The target is phosphoglycolate phosphatase from Haemophilus influenzae.

Target sequence: MNTQFKLIGFDLDGTLVNSLPDLALSVNSALAEFNLPQAPEELVLTWIGNGAPVLIARALDWAKKQTGKVLTETEVKQVTERFNFYYGENLCNVSRLYPNVKETLEILKEKGYVLAVVTNKPTRHVQPVLAAFGIDHLFSEMLGGQSLPAIKPHPAPLYYLCGKFGFEPRQVLFVGDSKNDIIAGHAAGCAVVGLTYGYNYNIPIRESNPDWVFDDFAQLLSIL

Starting binder: MIKITKLPDDVGIFIEDEDNGLIIEIYKMRFINEKGEKVLRYRISVFDKKKKTSAAITIDITAKGISIR

Structure prediction before any mutation:
């Protein structure tokens, strides 16, 4: 059964890379330019996963509740632009791979699996982040938030990978850290690994019923 | 108005029928099944945004013919 997998898809933020500190820094830098309060990292953690526009909308909604300050539509667009600027400058300032990620990916590639990234992160940031950690060459496809007309939890990215590489969904394993990953994978007919160490809105990943639950990325080798 | 987006690598299309609140998706897949047969698969779905309901069919084309499920 486990020998049926031919392609492994991975989320990025919260699965491969702990990107929270750089995202939080960039959100807070943008908020500071508009004289808005600083959000603690544990709060920013609960805003991540649905793409940059949703992240900023959540940050501004929180800031409004703290201060009563209402931004104009122009100012909201400016905050978003400043976040994108700061994050572009800080993609990998303090971000790090989770333990065992690079070594495990190298083993999976050597075993002959096709590896792909499927993230809701803005497409323009995906390749630079992977390259900064020396793992971009391991992936045959990188799908960001603008790569397709639909993002996770929609199954489109997984159906796309099936079509591009010539596999049926039962031959695809998806590896992620949030309910978005589990929903997308199961909707496509793929098996899904849920990782416990990532970003799932303060809800245990087991509650989303992944096919496997692992605490360490290297545990993927137990089923591949 | 109907808006059509072709997916990269010729693997599918999205069709947005804004007047009727529908999203139609078509995915094309080529693979070898468990019996060793070459399969060309189309998955076709319709989602009704207003009613929040959907339906889908799968069409497989092999040397033996066309099947639907």
């Amino acid at each position: 059964m486990n020998t049926q997998f031919k392609l492994i898809g991975f989320d990025l933020d919260g699965t491969l890379v702990n990107s929270l500190p750089d995202l939080a820094l960039s959100v807070n830098s943008a908020l500071a330019e508009f004289n808005l309060p600083q959000a603690p990292e544990e709060l920013v953690l609960t805003w991540i996963g649905n793409g940059a526009p949703v992240l900023i909308a959540r940050a501004l909604d929180w800031a409004k509740k703290q201060t009563g300050k209402v931004l104009t539509e122009t100012e909201v667009k400016q905050v978003t632009e400043r976040f994108n600027f700061y994050y572009g400058e800080n993609l990998c300032n303090v971000s790090r791979l989770y333990p065992n990620v690079k070594e495990t990916l190298e083993i999976l590639k050597e075993k002959g699996y096709v590896l792909a990234v499927v993230t809701n992160k803005p497409t323009r940031h995906v390749q630079p982040v992977l390259a900064a950690f020396g793992i971009d060459h391991l992936f045959s496809e990188m799908l960001g938030g603008q790569s397709l007309p639909a993002i996770k939890p929609h199954p489109a990215p997984l159906y796309y990978l099936c079509g591009k590489f010539g596999f049926e969904p039962r031959q695809v394993l998806f590896v992620g850290d949030s309910k978005n990953d589990i929903i997308a994978g199961h909707a496509a007919g793929c098996a899904v690994v849920g990782l416990t160490y990532g970003y799932n809105y303060n809800i245990p990943i087991r509650e989303s019923n992944p096919d496997w639950v692992f605490d360490d990325f290297a545990q993927l080798l137990s089923i591949l | 108005m109907i808006k059509i987006t072709k997916l990269p690598d010729d693997v599918g299309i999205f069709i947005e029928d804004e007047d009727n609140g529908l999203i139609i998706e078509i995915y094309k897949m080529r693979f070898i099944n468990e019996k060793g047969e070459k399969v060309l698969r189309y998955r076709i779905s319709v989602f009704d945004k207003k009613k929040k309901t959907s339906a889908a069919i799968t069409i497989d084309i092999t040397a033996k013919g066309i099947s639907i499920r």

Nothing here is measured: structures and effects on binding alike are a model's predictions.

Round 1. How does the starting binder fare with V11T and M29F?

Prediction: It ranks slightly higher and becomes the incumbent. On the binder's third strand, Phe29 keeps methionine's contacts with target Tyr159 and Cys162 and also reaches Pro169. Loop residue Thr11 still meets target Tyr160 and Gly163 but loses Lys164. The ring's broader nonpolar surface may explain the gain, though neither swap is tested alone.

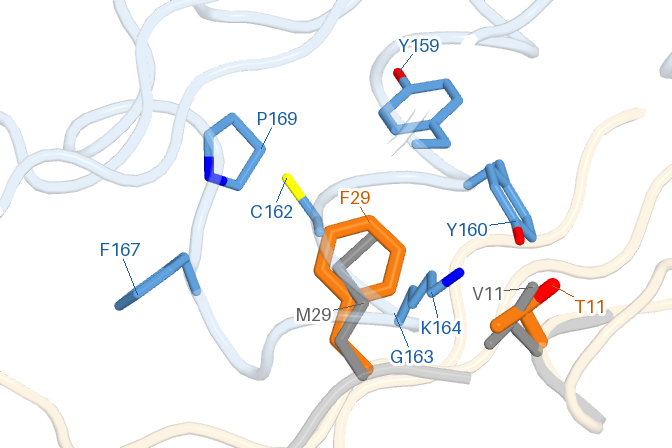
V11T and M29F near target Tyr159, Tyr160 and Pro169, with old side chains gray, new ones orange and target residues blue. Here and below, any dashes link polar atoms that lie close in one sampled model; a bond that most other predictions lack is treated as absent in the text.

Round 2. What happens with P8M and T11G?

Prediction: The design ranks far lower and is dropped. Binder Pro8 and Thr11 both rest against target Tyr160 in the incumbent, whereas the variant cannot be placed reliably. Removing proline and adding glycine may leave this loop too flexible.

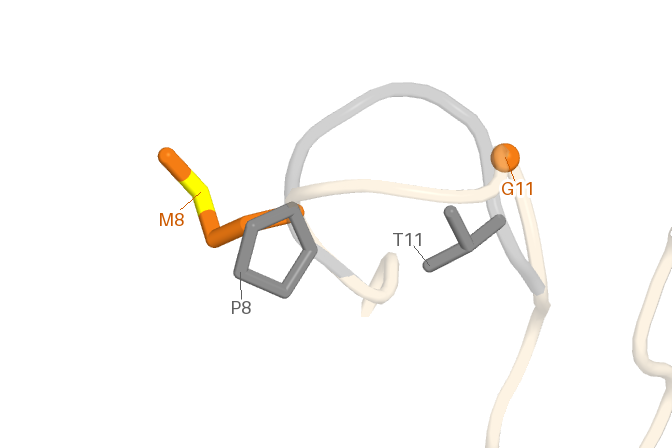
P8M and T11G, with the old binder overlaid on the new pose and no target residue near enough to draw.

Round 3. Where do Y27V and F31N leave the design?

Prediction: Far lower in rank, so the incumbent stays. On the third strand, Val27 keeps target Tyr159 but loses Ala156. Asn31 only grazes target Gly166 and Glu168, where phenylalanine lies against Phe167 and Glu168. The binder shifts, and its Glu25 loses a hydrogen bond to target His154. The two rings together probably help seat the strand.

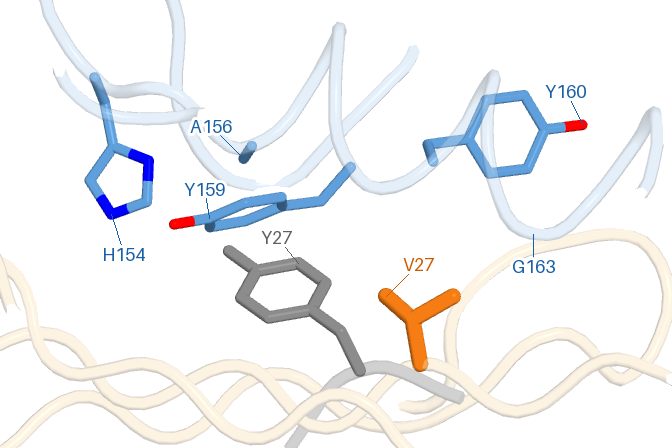
Y27V beside target Ala156 and Tyr159.

Round 4. What about Y27I and F31Y at the same positions?

Prediction: This pair ranks far lower and is discarded. No dependable pose emerges to compare with the original ring contacts. Branched isoleucine may substitute poorly for a flat ring against the target helix, or Tyr31's hydroxyl may fit badly.

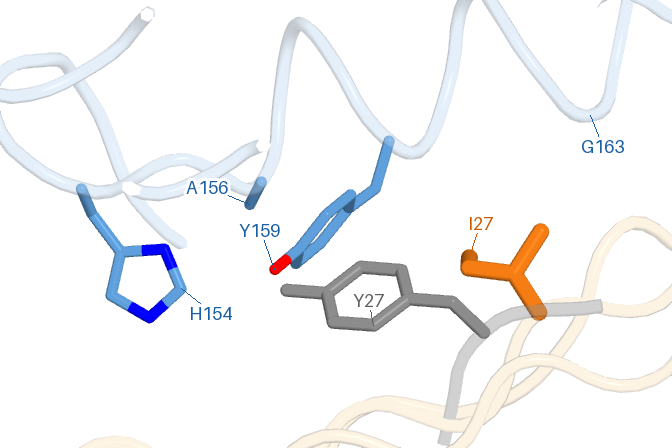
Y27I near target His154, Ala156 and Tyr159.

Round 5. How do R30F and E34D compare with the incumbent?

Prediction: They rank about level and are not kept. Binder position 30 only brushes the target with either side chain. In the loop, the shorter Asp34 loses glutamate's packing against target Arg170 but preserves the salt bridge.

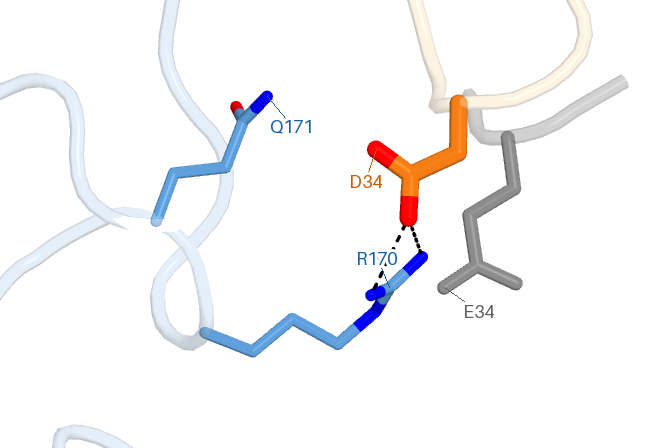
E34D beside target Arg170 and Gln171.

Round 6. What follows from F29Y and N33W?

Prediction: The variant ranks far lower, leaving the incumbent in place. Its position on the target is uncertain. Tyr29 would bring a hydroxyl to the largely nonpolar patch of target Tyr159, Cys162 and Pro169, while Trp33 adds bulk where asparagine scarcely meets target Glu168. Either could be responsible.

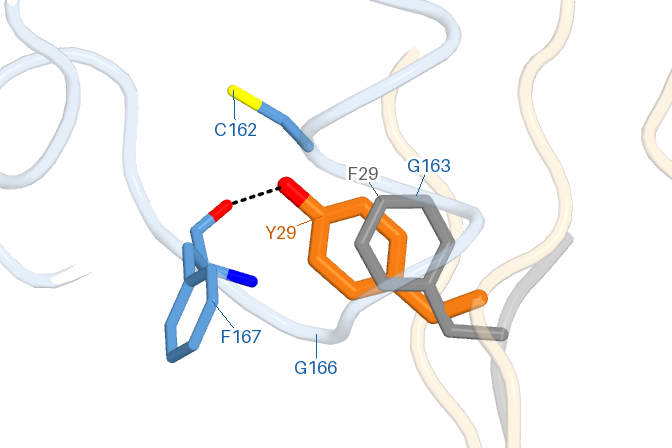
F29Y near target Cys162 and Phe167, with the old binder overlaid on the new pose.

Round 7. How does the binder respond to D9N, T11V and F29M?

Prediction: Its rank is about unchanged, and the incumbent stays. Binder Asn9 keeps the hydrogen bond to target Tyr160, giving up both a salt bridge with Lys164 and a like-charge approach to Glu141, effects that may offset each other. The two reversions regain packing on target Lys164 and lose Pro169.

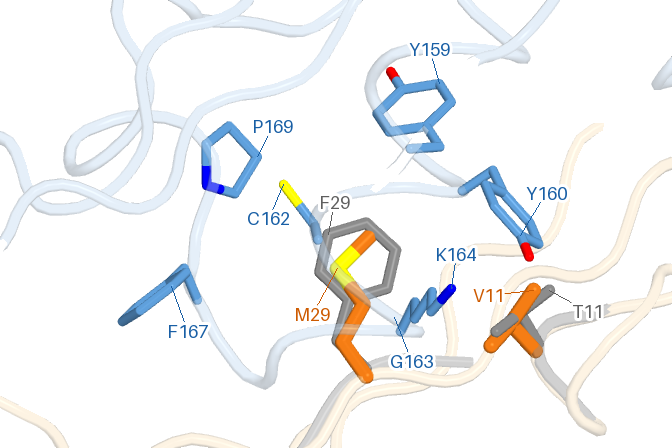
F29M and T11V among target Tyr159, Tyr160, Lys164 and Pro169.

Round 8. What do P8Y, F14R and R30T do?

Prediction: They rank far lower and are set aside, with no trustworthy pose. In the incumbent, Pro8 contacts target Leu148 and Tyr160, and Phe14 covers target Pro149 and Ala150. A charged arginine may suit that nonpolar spot poorly. Both variants lacking Pro8 fare badly, though neither isolates it.

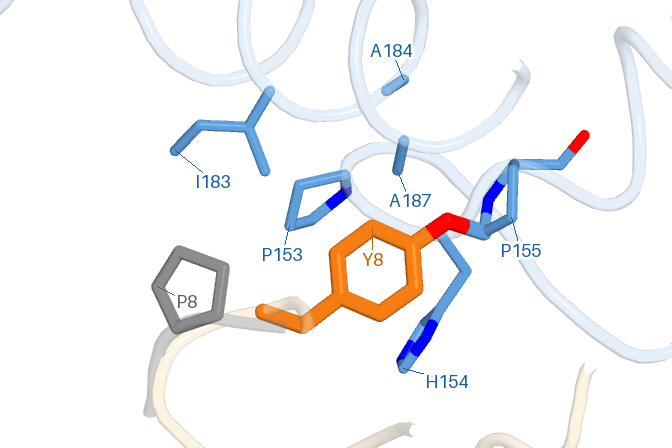
P8Y near target Pro153, His154 and Ile183, with the old binder overlaid on the new pose.

Round 9. Where does a design with D9N, F29M and E34S rank?

Prediction: About even with the incumbent, which is retained. Binder Asn9 still hydrogen-bonds to target Tyr160, Met29 loses target Pro169, and Ser34 gives up the salt bridge to target Arg170. The bridge to target Lys164 goes too, suggesting that neither is essential.

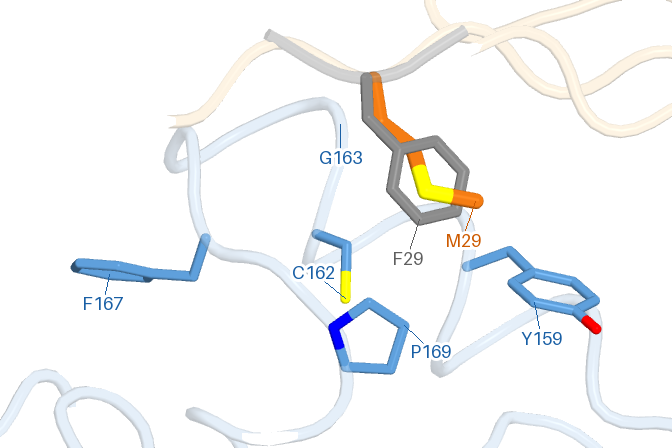
F29M beside target Tyr159, Cys162 and Pro169.

Round 10. What is the effect of D9N, F47R and K52P?

Prediction: The design ranks higher and takes over as incumbent. On the fourth strand, Phe47 has no steady partner, but Arg47 hydrogen-bonds to target His154 and lies along His154 and Pro155, which binder Pro52 skims. Binder Phe14 gains target His154 and binder Thr53 gains target Pro153, although packing on target Pro169 and Arg170 is lost. Since D9N also appears in two level rounds, the other swaps seem the likelier source.

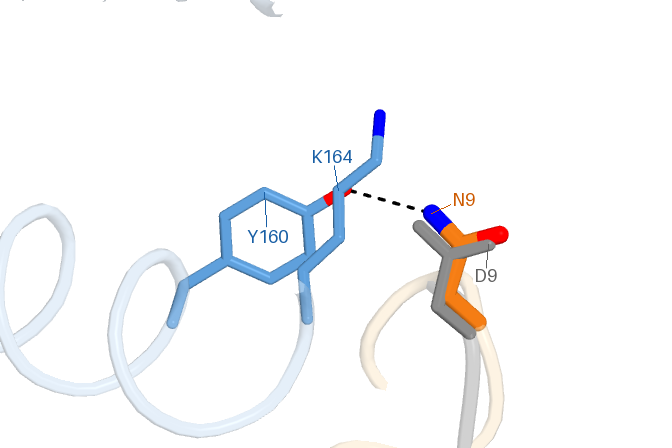
D9N beside target Tyr160 and Lys164.

Round 11. How do Y27H, R47F and T53S fare?

Prediction: They rank lower and are not adopted. Binder Phe47 keeps arginine's packing but cannot supply its hydrogen bond to target His154, and Ser53 loses target Ile183. Binder His27 still meets target Ala156 and Tyr159, though its smaller, more polar ring may cover them less well.

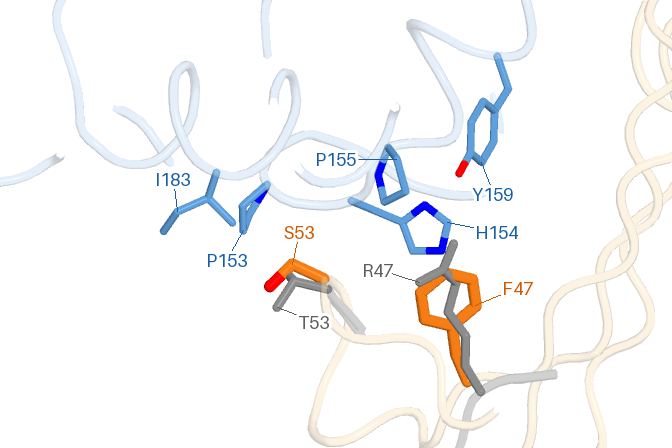
T53S and R47F near target Pro153, His154, Pro155 and Ile183.

Round 12. What comes of pairing I32T with T53S?

Prediction: The pair ranks slightly higher and is carried forward. Binder position 32 only grazes target Gly166, before and after. Ser53 keeps target Pro153 and loses Ile183, while binder Pro52 settles against target His154. These contacts do not clearly explain the gain.

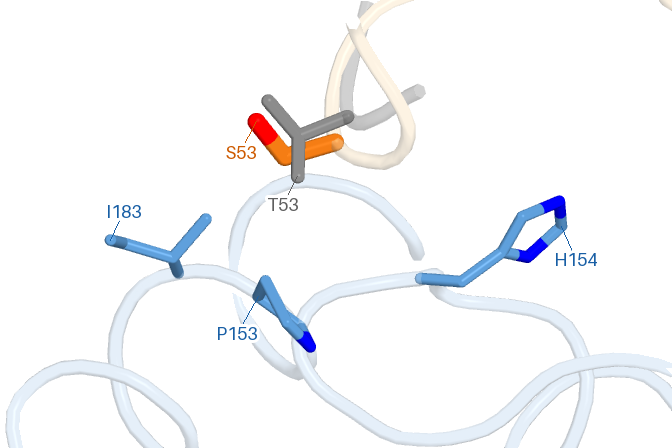
T53S beside target Pro153, His154 and Ile183.

Round 13. Where do T11V and R47F place the binder?

Prediction: At about the same rank, so the incumbent holds. Val11 adds contact with target Lys164, while Phe47 retains packing on target His154 and Pro155 without the hydrogen bond. That bond thus looks dispensable here. With Ser53 also tolerated, Y27H becomes the main suspect in round 11.

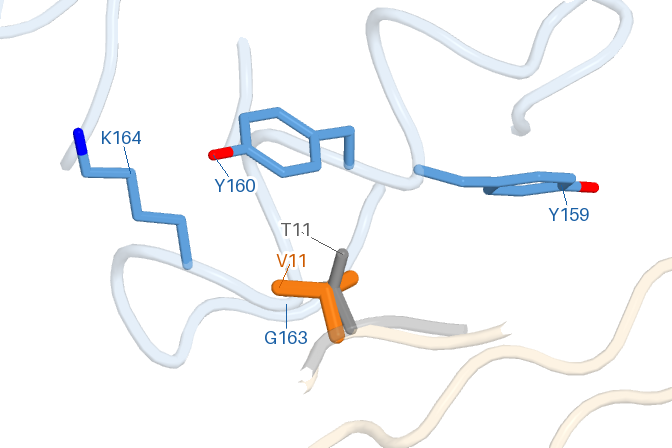
T11V near target Tyr160, Gly163 and Lys164.

Round 14. What happens with R41M and S45V on the fourth strand?

Prediction: The design ranks slightly higher, and both swaps are kept. Met41 gives up arginine's salt bridge to target Glu168, and neither new side chain touches the target steadily. Binder Phe29 regains target Pro169, while Pro52 loses its packing on target His154. The benefit may be indirect, perhaps through valine's preference for strands.

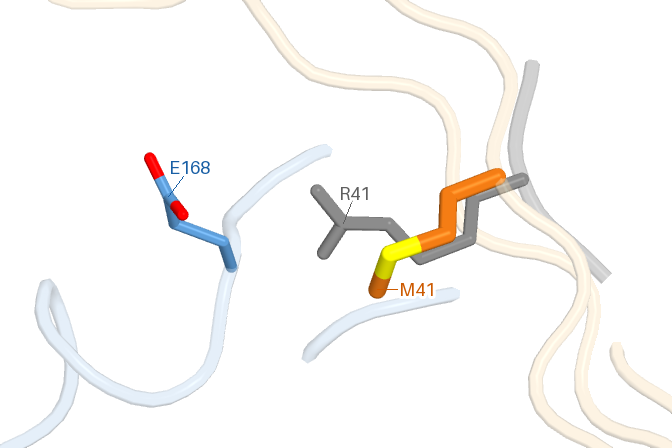
R41M beside target Glu168.

The round 14 design is the best overall. It ranks far higher than the start, has a confidently modelled interface, and carries D9N, V11T, M29F, I32T, R41M, S45V, F47R, K52P and T53S.

Final binder: MIKITKLPNDTGIFIEDEDNGLIIEIYKFRFTNEKGEKVLMYRIVVRDKKKPSSAAITIDITAKGISIR

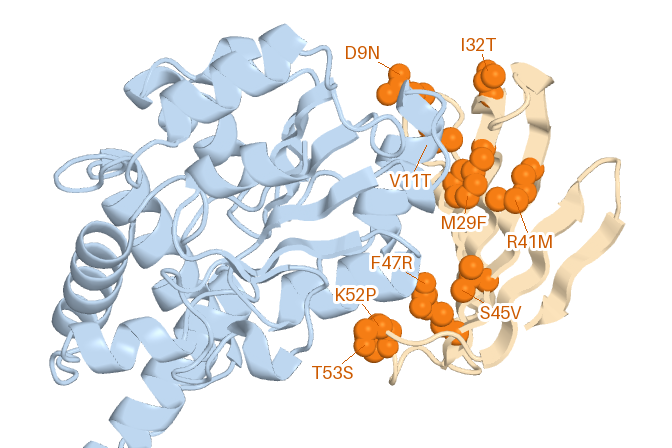
The final complex, with the target pale blue, the binder pale orange and side chains that differ from the start as orange spheres.

Against this target, the predictions favor a row of binder aromatics: Tyr27 on target Ala156 and Tyr159, Phe29 on target Tyr159, Cys162 and Pro169, and Phe31 on target Phe167 and Glu168. Methionine is tolerated at 29, and binder Arg43 adds a hydrogen bond to target Tyr159.

Around target Tyr160, they favor binder Pro8, a hydrogen-bonding residue at 9, and threonine or valine at 11. The target stretch from Pro149 to Pro155 is best covered by binder Phe14, a hydrogen bond from Glu25, a large side chain such as arginine at 47, and a small one at 53.

The salt bridges from binder positions 9, 34 and 41 appear expendable. The swaps to avoid, each seen only in combination, are smaller residues at 27, more polar ones at 29 or 31, tryptophan at 33, arginine at 14, glycine at 11, and replacement of Pro8.